Designing an antibody Fv against Fusobacterium acyl carrier protein

Target, acyl carrier protein from Fusobacterium: MTTYEKVLKIIKENELVDSEVEITPEKNLIFDLHFDSVKLMGLLFEIEQEFDISIINDTSNYKFFTVETIPDIVTLIDDLLL

Starting Fv: VH: QVQLQESGPGLVKPSETLSLTCTVSGGSMTFWREAWGWIRQPPGKGLEWIGSIFGFIFTDYNPSLKSRVTISVDTSKNQFSLKMNSMTAADTAVYYCARQYWQPDKSRRGHAIIKEAYWGQGTLVTVSS VL: QSALTQPPSVSGAPGQRVAISCTGSSANIGAGNDVHWYQQLPRTAPKLLIYGNNKRPSGVPDRFSGSQSGTSASLVITGLQPEDEADYFCQSLEDDSPYQVFGTGTKVTVL

This is the structural model for those sequences.
């Protein structure tokens, strides 16, 4: 599974987006997918488990609060895995 | 239009703690991906970043100030605050609160940029013995 | 700790071109961190003028432009106007962190 596909699976399994909303790469996390800080924190905790990376306690983690779309998150994950 | 207003004492005695509050109006603190921060400017000098809070939870501070600075937020009051211990004359400055909208740099992978920045009017804090 | 270095002042006549340099290091601009520019009119708060090295926020005239190369950046003002008389600060990040570093500031005087 690609990083994008893993993140999408996490979002769906944890019901972070309303099941009636179609999730596509261009949709905005706030305005289209209705993420708030609680939902983003939940997503980040699940990402730490799935990818075995440190996000919450790392000073570079601020970038995860600057993202607009799911691909932006995927880019940050992939950068941490290098 | 988002507006920020600093409030707090204009005079602080040496060794005491500065407490400032920034009140946000004309918009709310409901957008978690904005950074809320404090920046100061000593009279006639340049700007110094004190610290910022991201996601209403993650605070980051200027390493040179970190040991004596705390930033906190109360979203129910649309406010965030600065507490700075052990004030000295060198801490005399205009203190600004700021709202920064950060986003990924579409042209440079792995980089973030500040696309928008809104600053309060500033409040002069004098540390006088 | 480190500041970005700018000339203390530059001047020009109305209509002329002025350039403001911003010199950093391998730890900030040279680490690939973008440069932002702020305009500070007398007795006012700074205003974001250029973001992401060369992008203008809505409402900023196109006579302001920015560029970055290596460990340095430049702000260029063409068609200099009297209202451009202000202090200008560059800004970047230190390392891979949200630590904001500001330039030493440049006073632009319109002759």
């Amino acid at each position: 599974m690609t990083t994008y596909e893993k993140v999408l699976k996490i979002i769906k399994e944890n019901e972070l987006v309303d099941s009636e909303v179609e999730i596509t790469p261009e949709k905005n996390l706030i305005f289209d997918l209705h993420f708030d800080s609680v939902k983003l924190m939940g997503l980040l905790f699940e990402i730490e488990q799935e990818f075995d990376i440190s996000i919450i306690n790392d000073t570079s983690n601020y970038k995860f609060f600057t993202v607009e779309t799911i691909p932006d998150i995927v880019t940050l994950i992939d950068d941490l895995l290098l | 239009q988002v507006q920020l207003q600093e409030s707090g004492p204009g005079l602080v005695k040496p060794s005491e703690t500065l407490s400032l509050t920034c009140t946000v109006s004309g918009g709310s603190m409901t957008f978690w991906r904005e950074a809320w921060g404090w920046i100061r400017q000593p009279p006639g000098k340049g700007l110094e970043w004190i610290g910022s809070i991201f996601g209403f939870i993650f605070t980051d501070y200027n390493p040179s100030l970190k040991s004596r600075v705390t930033i906190s937020v109360d979203t129910s009051k649309n406010q965030f605050s600065l507490k700075m211990n052990s004030m000295t004359a060198a801490d005399t400055a205009v203190y600004y609160c700021a709202r920064q909208y950060w986003q990924p740099d579409k042209s440079r992978r792995g980089h973030a940029i500040i696309k928008e920045a809104y600053w309060g009017q500033g409040t002069l804090v004098t540390v006088s013995s | 700790q480190s500041a970005l270095t700018q000339p203390p002042s530059v001047s020009g006549a109305p209509g002329q071109r002025v350039a403001i340099s911003c010199t950093g290091s391998s730890a900030n601009i040279g680490a690939g961190n973008d440069v932002h520019w702020y305009q500070q009119l007398p007795r006012t708060a700074p205003k974001l003028l250029i973001y992401g090295n060369n992008k203008r926020p809505s409402g900023v005239p196109d006579r302001f432009s920015g560029s970055q190369s290596g460990t340095s950046a430049s702000l260029v003002i063409t068609g200099l106007q009297p209202e451009d008389e202000a202090d200008y600060f560059c800004q970047s990040l230190e390392d891979d962190s949200p630590y904001q570093v500001f330039g030493t500031g440049t006073k632009v005087t319109v002759l």

Binder residues are marked HC (heavy chain) or LC (light chain) and numbered sequentially along each chain; unmarked residues are the target's. All structures and binding effects here are computed, and none is measured.

The site spans helices and loops, mixing hydrophobic side chains (Ile30, Met41, Ile56, Tyr62, Phe65) with charged ones (Lys63, Glu68, Asp79). Each design modifies the incumbent, the best so far, and its changes are carried forward only if it takes the incumbent's place.

What does HC R109P with LC D96N do to predicted affinity?

Result: It reduces it. In the incumbent, HC Arg109 rests on Thr75 and pairs with Asp79, while LC Asp96 pairs with Lys63. The variant cannot be placed reliably, but removing these charges plausibly costs the salt bridges.

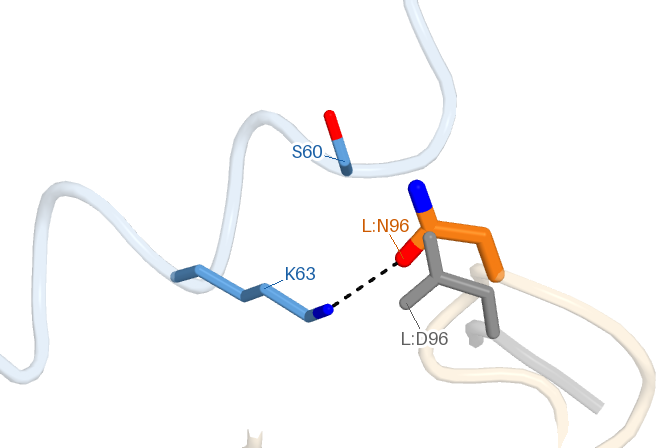
LC D96N near Ser60 and Lys63, with the old side chain gray, the new one orange and target residues blue. Throughout, dashed lines are the polar contacts of just the one model drawn; a bond that most other predictions lack is treated as absent in the text.

Does the HC R33M/F54W plus LC L93Y variant hold the target more tightly?

Result: Seemingly not; its predicted grip loosens. Methionine cannot reproduce the HC Arg33 salt bridge to Glu68, and tryptophan adds bulk where HC Phe54 meets Tyr62 and Phe65. LC Leu93 has no stable contact to lose. The new pose is uncertain, and no single change can be blamed.

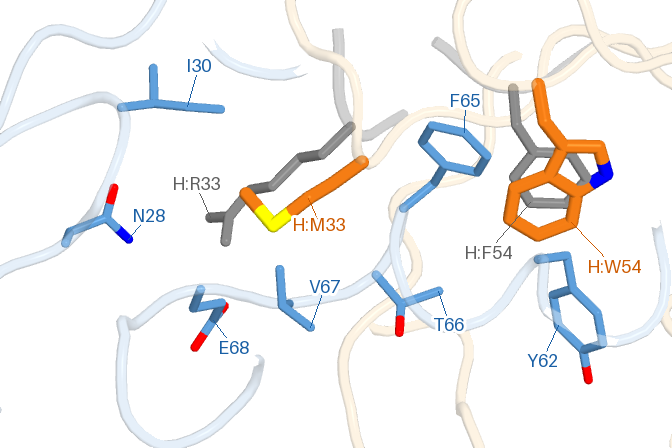
HC R33M/F54W with Ile30, Tyr62, Phe65 and Glu68.

Is HC F31N/R33Q/F58W an upgrade over the incumbent?

Result: Yes, it is a predicted upgrade and becomes the incumbent. HC Asn31 keeps the contact with Ile30. HC Gln33 trades the salt bridge for a hydrogen bond to the Thr66 backbone and packing along Thr66, Val67 and Glu68. HC Trp58 stays on Phe65 but exchanges Met41 and Ile56 for the target's Thr59 and Tyr62. The pose shifts, bringing HC Trp32 to Leu29 and the Val67 backbone, and HC Phe56 to Ser37, so the gain may come from the overall fit.

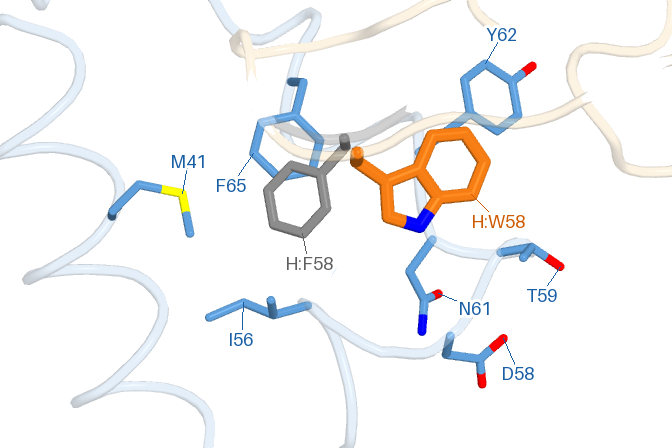
HC F58W with the target's Met41, Ile56, Thr59, Tyr62 and Phe65.

How does HC Q103Y change binding?

Result: It erodes predicted binding. HC Gln103, in CDR-H3, only grazes Thr66 and Glu68. An aromatic ring may be too large here, though there is no dependable pose to confirm it.

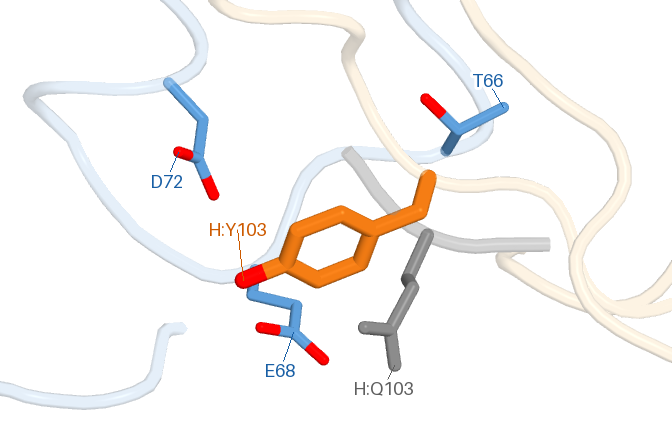
HC Q103Y laid onto the earlier design's pose, near Thr66, Glu68 and Asp72.

True or false: HC W58I/D60L makes a weaker binder?

Result: False; it is predicted to be far stronger and becomes the incumbent. In CDR-H2, HC Ile58 keeps Tyr62 and Phe65 and reaches Ile56 in place of the target's Thr59. HC Leu60 lies against Tyr62, whereas the aspartate only brushed that threonine. Aliphatic side chains probably suit this greasy patch better than a bulky ring and a charge. Elsewhere, HC Asn31 leaves Ile30, and HC Arg109 swaps its Asp79 salt bridge for a hydrogen bond to Thr75.

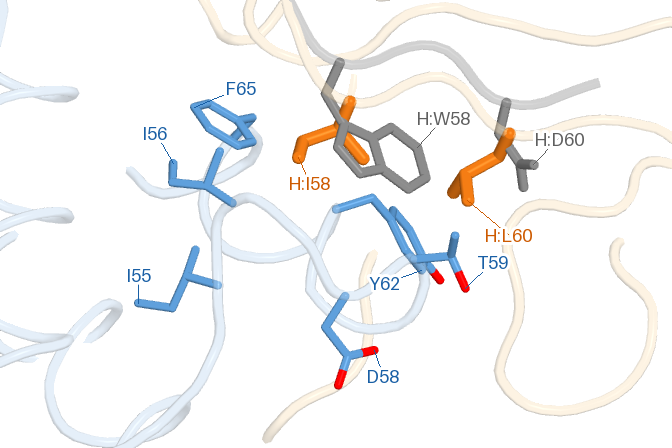
HC W58I/D60L with the target's Ile56, Thr59, Tyr62 and Phe65.

Please excuse the basic question, but what does HC P104L do to affinity?

Result: It leaves predicted affinity about the same, so the incumbent stays. HC Pro104 sits against Thr66, Val67, Glu68 and Asp72. Leucine keeps Asp72, reaches Lys63 and Leu76, and makes a backbone hydrogen bond with Thr66, apparently an even trade.

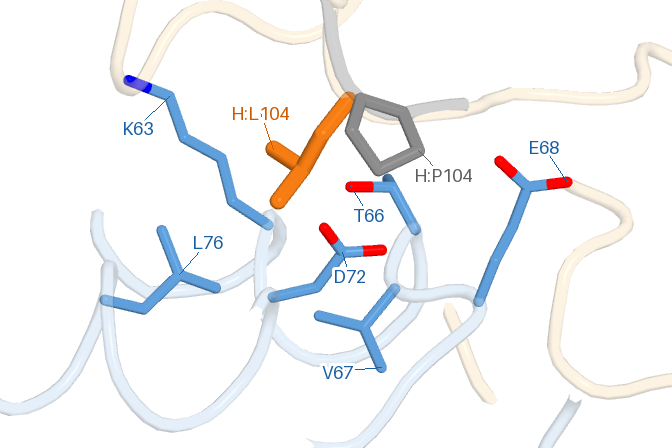
HC P104L with Lys63, Thr66, Asp72 and Leu76.

Does HC W102I with LC S97T tighten the hold on the target?

Result: Seemingly not; the modelled grip loosens greatly. HC Trp102 leans on Thr66, which isoleucine hardly reaches, while LC residue 97 skims Tyr62 either way. Losing the broad indole is the likelier cause, though it is not tested alone.

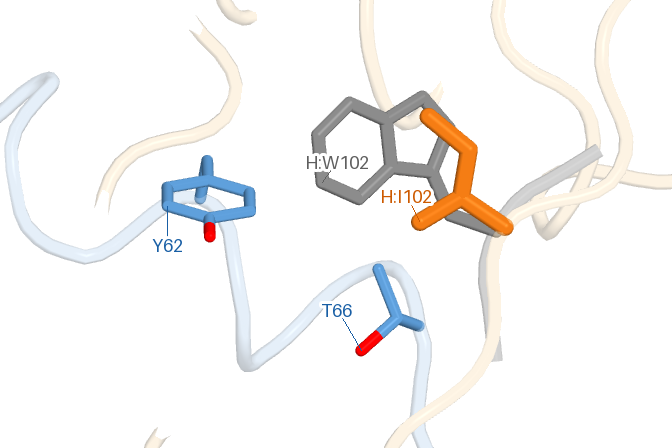
HC W102I with Tyr62 and Thr66.

Is HC W32F/G55N/L60I an upgrade for binding?

Result: No, it is a predicted downgrade. HC Phe32 retains Leu29, Ile30, Phe35 and Leu40 but loses Asp36, Phe65 and Val67, including the tryptophan's hydrogen bond. HC Ile60 moves from Tyr62 to the target's Thr59. HC Asn55 adds hydrogen bonding to Ser37 and packing against Met41 and Phe65, apparently too little to compensate.

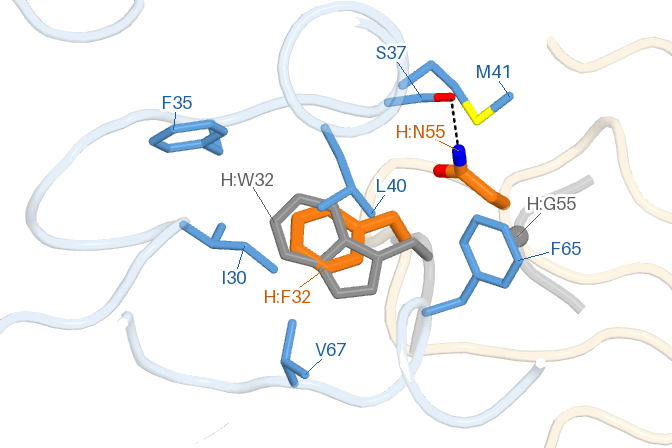
HC W32F/G55N with Ile30, Phe35, Ser37, Met41, Phe65 and Val67.

Briefly, how does LC D96G change binding?

Result: It sharply erodes predicted binding. The CDR-L3 aspartate forms a salt bridge with Lys63, and glycine offers no lasting contact in return. CDR-H1 contacts also rearrange, but much as they do with the harmless HC P104L, which points to the lost charge pair.

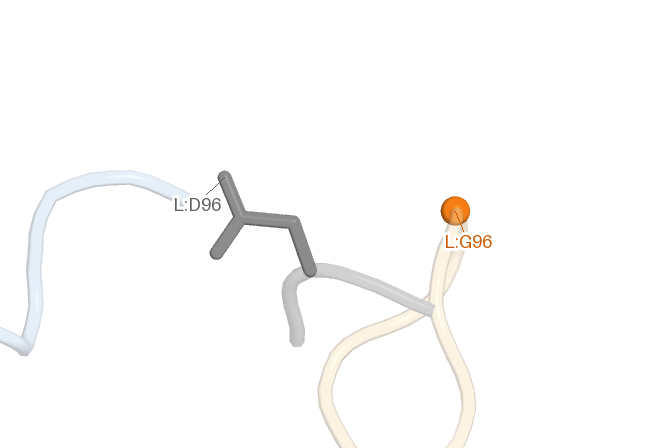
LC D96G, with the old binder laid onto the new pose and no target residue close enough to draw.

True or false: HC Q103G weakens binding?

Result: False; computed binding strengthens, and this design becomes the incumbent. Like glutamine, glycine scarcely meets Thr66 and Glu68. Elsewhere, HC Lys115 gains a salt bridge to Glu68, HC Arg109 trades its Thr75 hydrogen bond back for Asp79, and HC Ile58 reaches the target's Thr59, while HC Pro104 leaves Thr66. A small, flexible residue may let CDR-H3 settle better, which would also fit the loss with tyrosine.

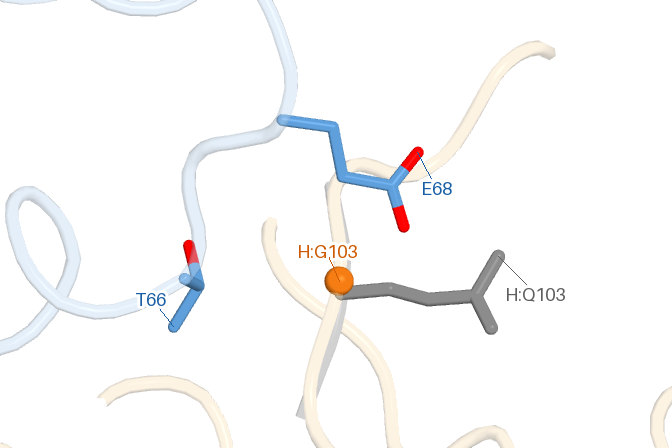
HC Q103G with Thr66 and Glu68.

What does HC F54V/I57V/L60Q do to affinity?

Result: It greatly reduces predicted affinity. HC Val54 hardly reaches Tyr62, where the phenylalanine rested, HC Val57 loses Ile56, and polar HC Gln60 gives up Tyr62. Together they probably leave the hydrophobic patch poorly covered.

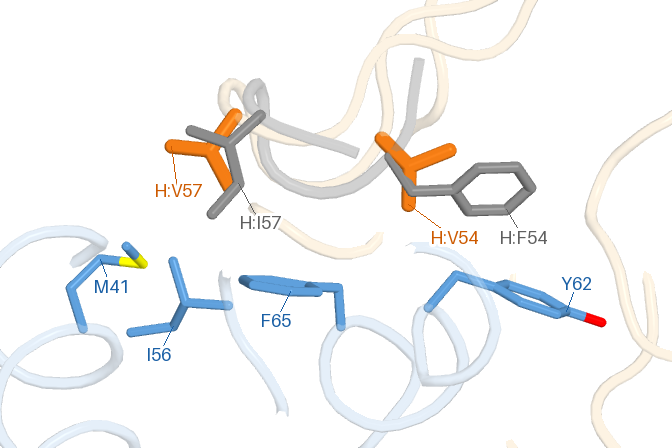
HC F54V/I57V with Met41, Ile56, Tyr62 and Phe65.

Does the HC L60N plus LC S97W variant hold on more tightly?

Result: Seemingly not; its predicted grip is far looser. Asparagine replaces a leucine lying against the target's Thr59 and Tyr62, and tryptophan replaces a small serine at the edge of Tyr62. Lost packing and crowding are both possible, but the pose is unresolved.

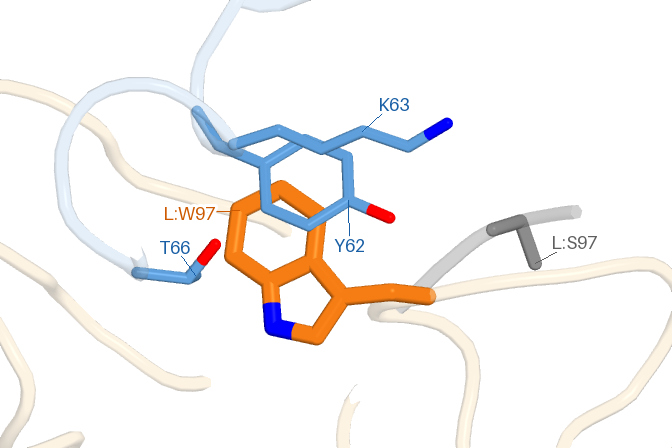
LC S97W laid onto the earlier design's pose, near Tyr62, Lys63 and Thr66.

Is HC G55N/T59I an upgrade over the incumbent?

Result: No, it is a large predicted downgrade. HC Asn55 again hydrogen-bonds to Ser37 and presses on Phe65, which glycine only brushed, while HC residue 59 remains peripheral. In both designs with HC Asn55, HC Ile57 loses Phe65, so the asparagine may displace its neighbor. The contacts do not fully explain so large a drop.

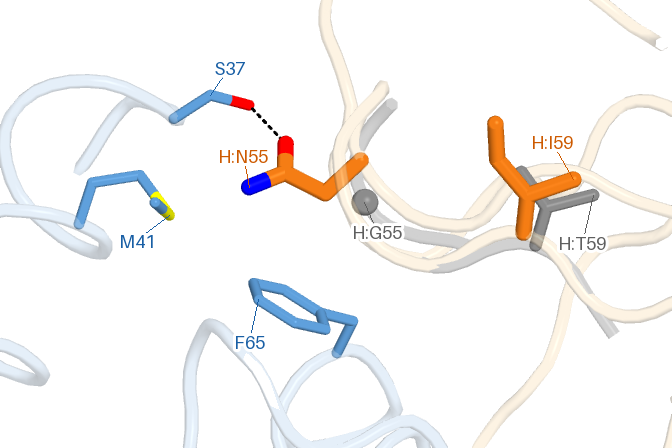
HC G55N/T59I with Ser37, Met41 and Phe65.

In short, how does HC F56I/G110S/K115V change binding?

Result: It severely erodes predicted binding. Valine cannot keep the HC Lys115 salt bridge to Glu68, and serine may disturb the backbone hydrogen bond from HC Gly110 to Lys63. HC Phe56 only grazes Ser37. Without a trustworthy pose or separate tests, the cause stays open.

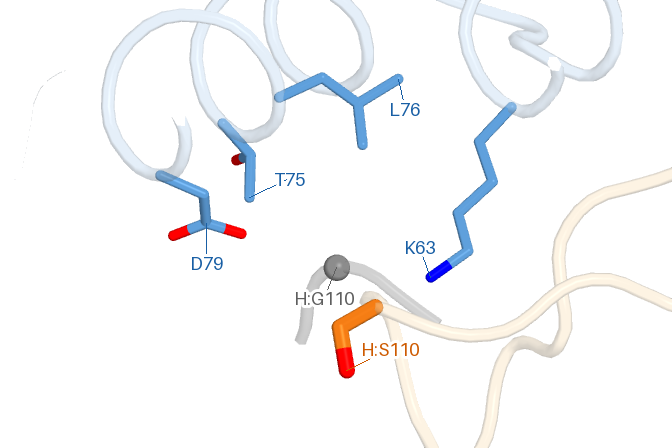
HC G110S with Lys63, Thr75, Leu76 and Asp79.

True or false: HC F54L makes a weaker binder?

Result: True, it is predicted to be far weaker. Leucine still meets Tyr62 and adds Phe65, yet HC Leu60 loses Tyr62 and LC Asp96 loses Lys63. The phenyl ring may hold the surrounding interface in register.

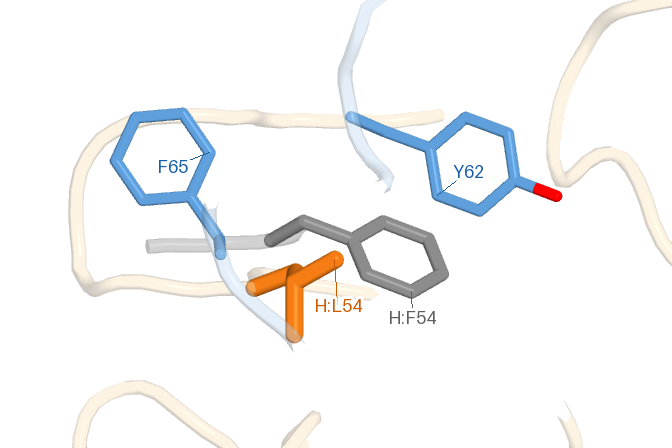
HC F54L with Tyr62 and Phe65.

What happens to affinity with HC F56I and LC S97A?

Result: Predicted affinity falls steeply. The original residues only skim Ser37 and Tyr62, respectively, and their replacements make no persistent contact. The salt bridge from LC Asp96 to Lys63 also disappears, suggesting an indirect effect.

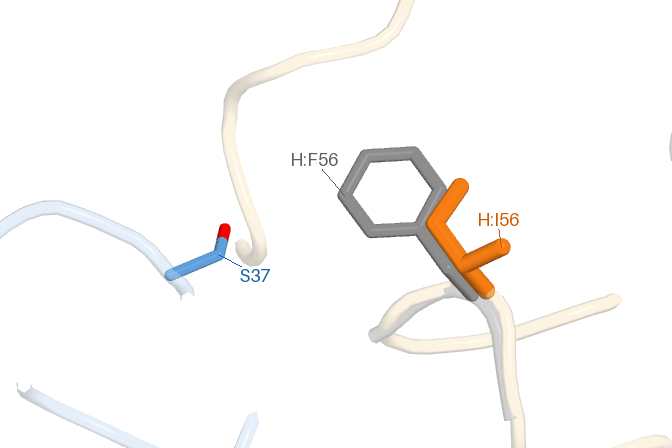
HC F56I with Ser37.

Does the HC P104R variant grip the target more tightly?

Result: Seemingly not; its modelled grip is much looser. Where proline rests on Glu68 and Asp72, arginine hydrogen-bonds to Thr66, bonds to Glu68 through its backbone, and stretches across Val67, Asp72 and Leu76. However, HC Gly110 loses its bond to Lys63, HC Arg109 leaves Thr75 and HC Gln33 leaves Thr66. The long, charged side chain seems to unsettle the loop in a way leucine does not.

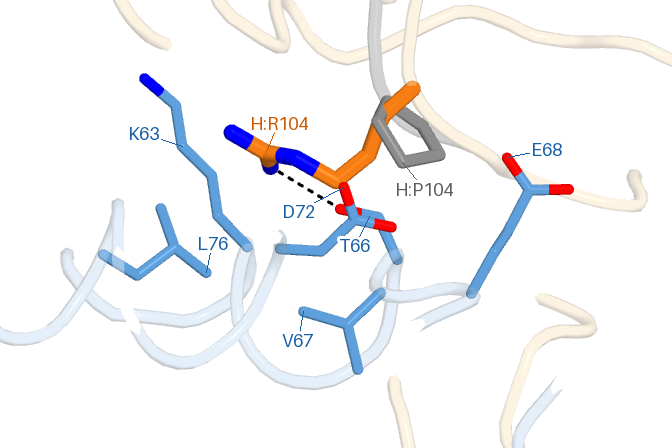
HC P104R with Lys63, Thr66, Glu68, Asp72 and Leu76.

Which design is best overall? It is the one carrying HC F31N/R33Q/F58I/D60L/Q103G with LC unchanged. Its interface is confidently modelled, and it is predicted to bind far better than the start.

Final Fv: VH: QVQLQESGPGLVKPSETLSLTCTVSGGSMTNWQEAWGWIRQPPGKGLEWIGSIFGFIITLYNPSLKSRVTISVDTSKNQFSLKMNSMTAADTAVYYCARQYWGPDKSRRGHAIIKEAYWGQGTLVTVSS VL: QSALTQPPSVSGAPGQRVAISCTGSSANIGAGNDVHWYQQLPRTAPKLLIYGNNKRPSGVPDRFSGSQSGTSASLVITGLQPEDEADYFCQSLEDDSPYQVFGTGTKVTVL

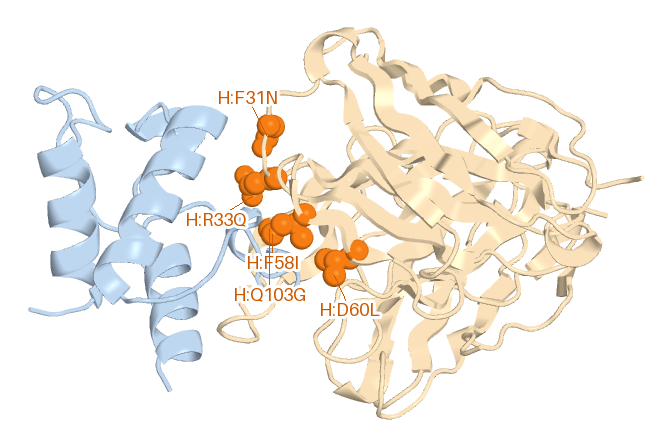
The final complex, with the target pale blue, the binder pale orange and side chains that differ from the start as orange spheres.

What does this target want from a binder? The predictions favor hydrophobic cover over Met41, Ile56, Tyr62 and Phe65, supplied by aromatic HC Phe54 and aliphatic HC Ile57, HC Ile58 and HC Leu60. They favor tryptophan at HC 32, against Leu29, Ile30, Phe35 and Leu40, and at HC 102, against Thr66. Among polar contacts, LC Asp96 opposite Lys63 has the clearest support. The best design also sets HC Gln33 and HC Lys115 against Glu68 and HC Arg109 against Asp79, with glycine at HC 103 and HC 110.

The predictions argue against removing the LC 96 charge, shrinking HC Phe54, or placing tyrosine at HC 103 or arginine at HC 104. Less certainly, since these changes come in combinations, they disfavor polar residues at HC 60, asparagine at HC 55 and isoleucine at HC 56. A new local contact is expected to help little if it costs the established ones around Tyr62 and Lys63.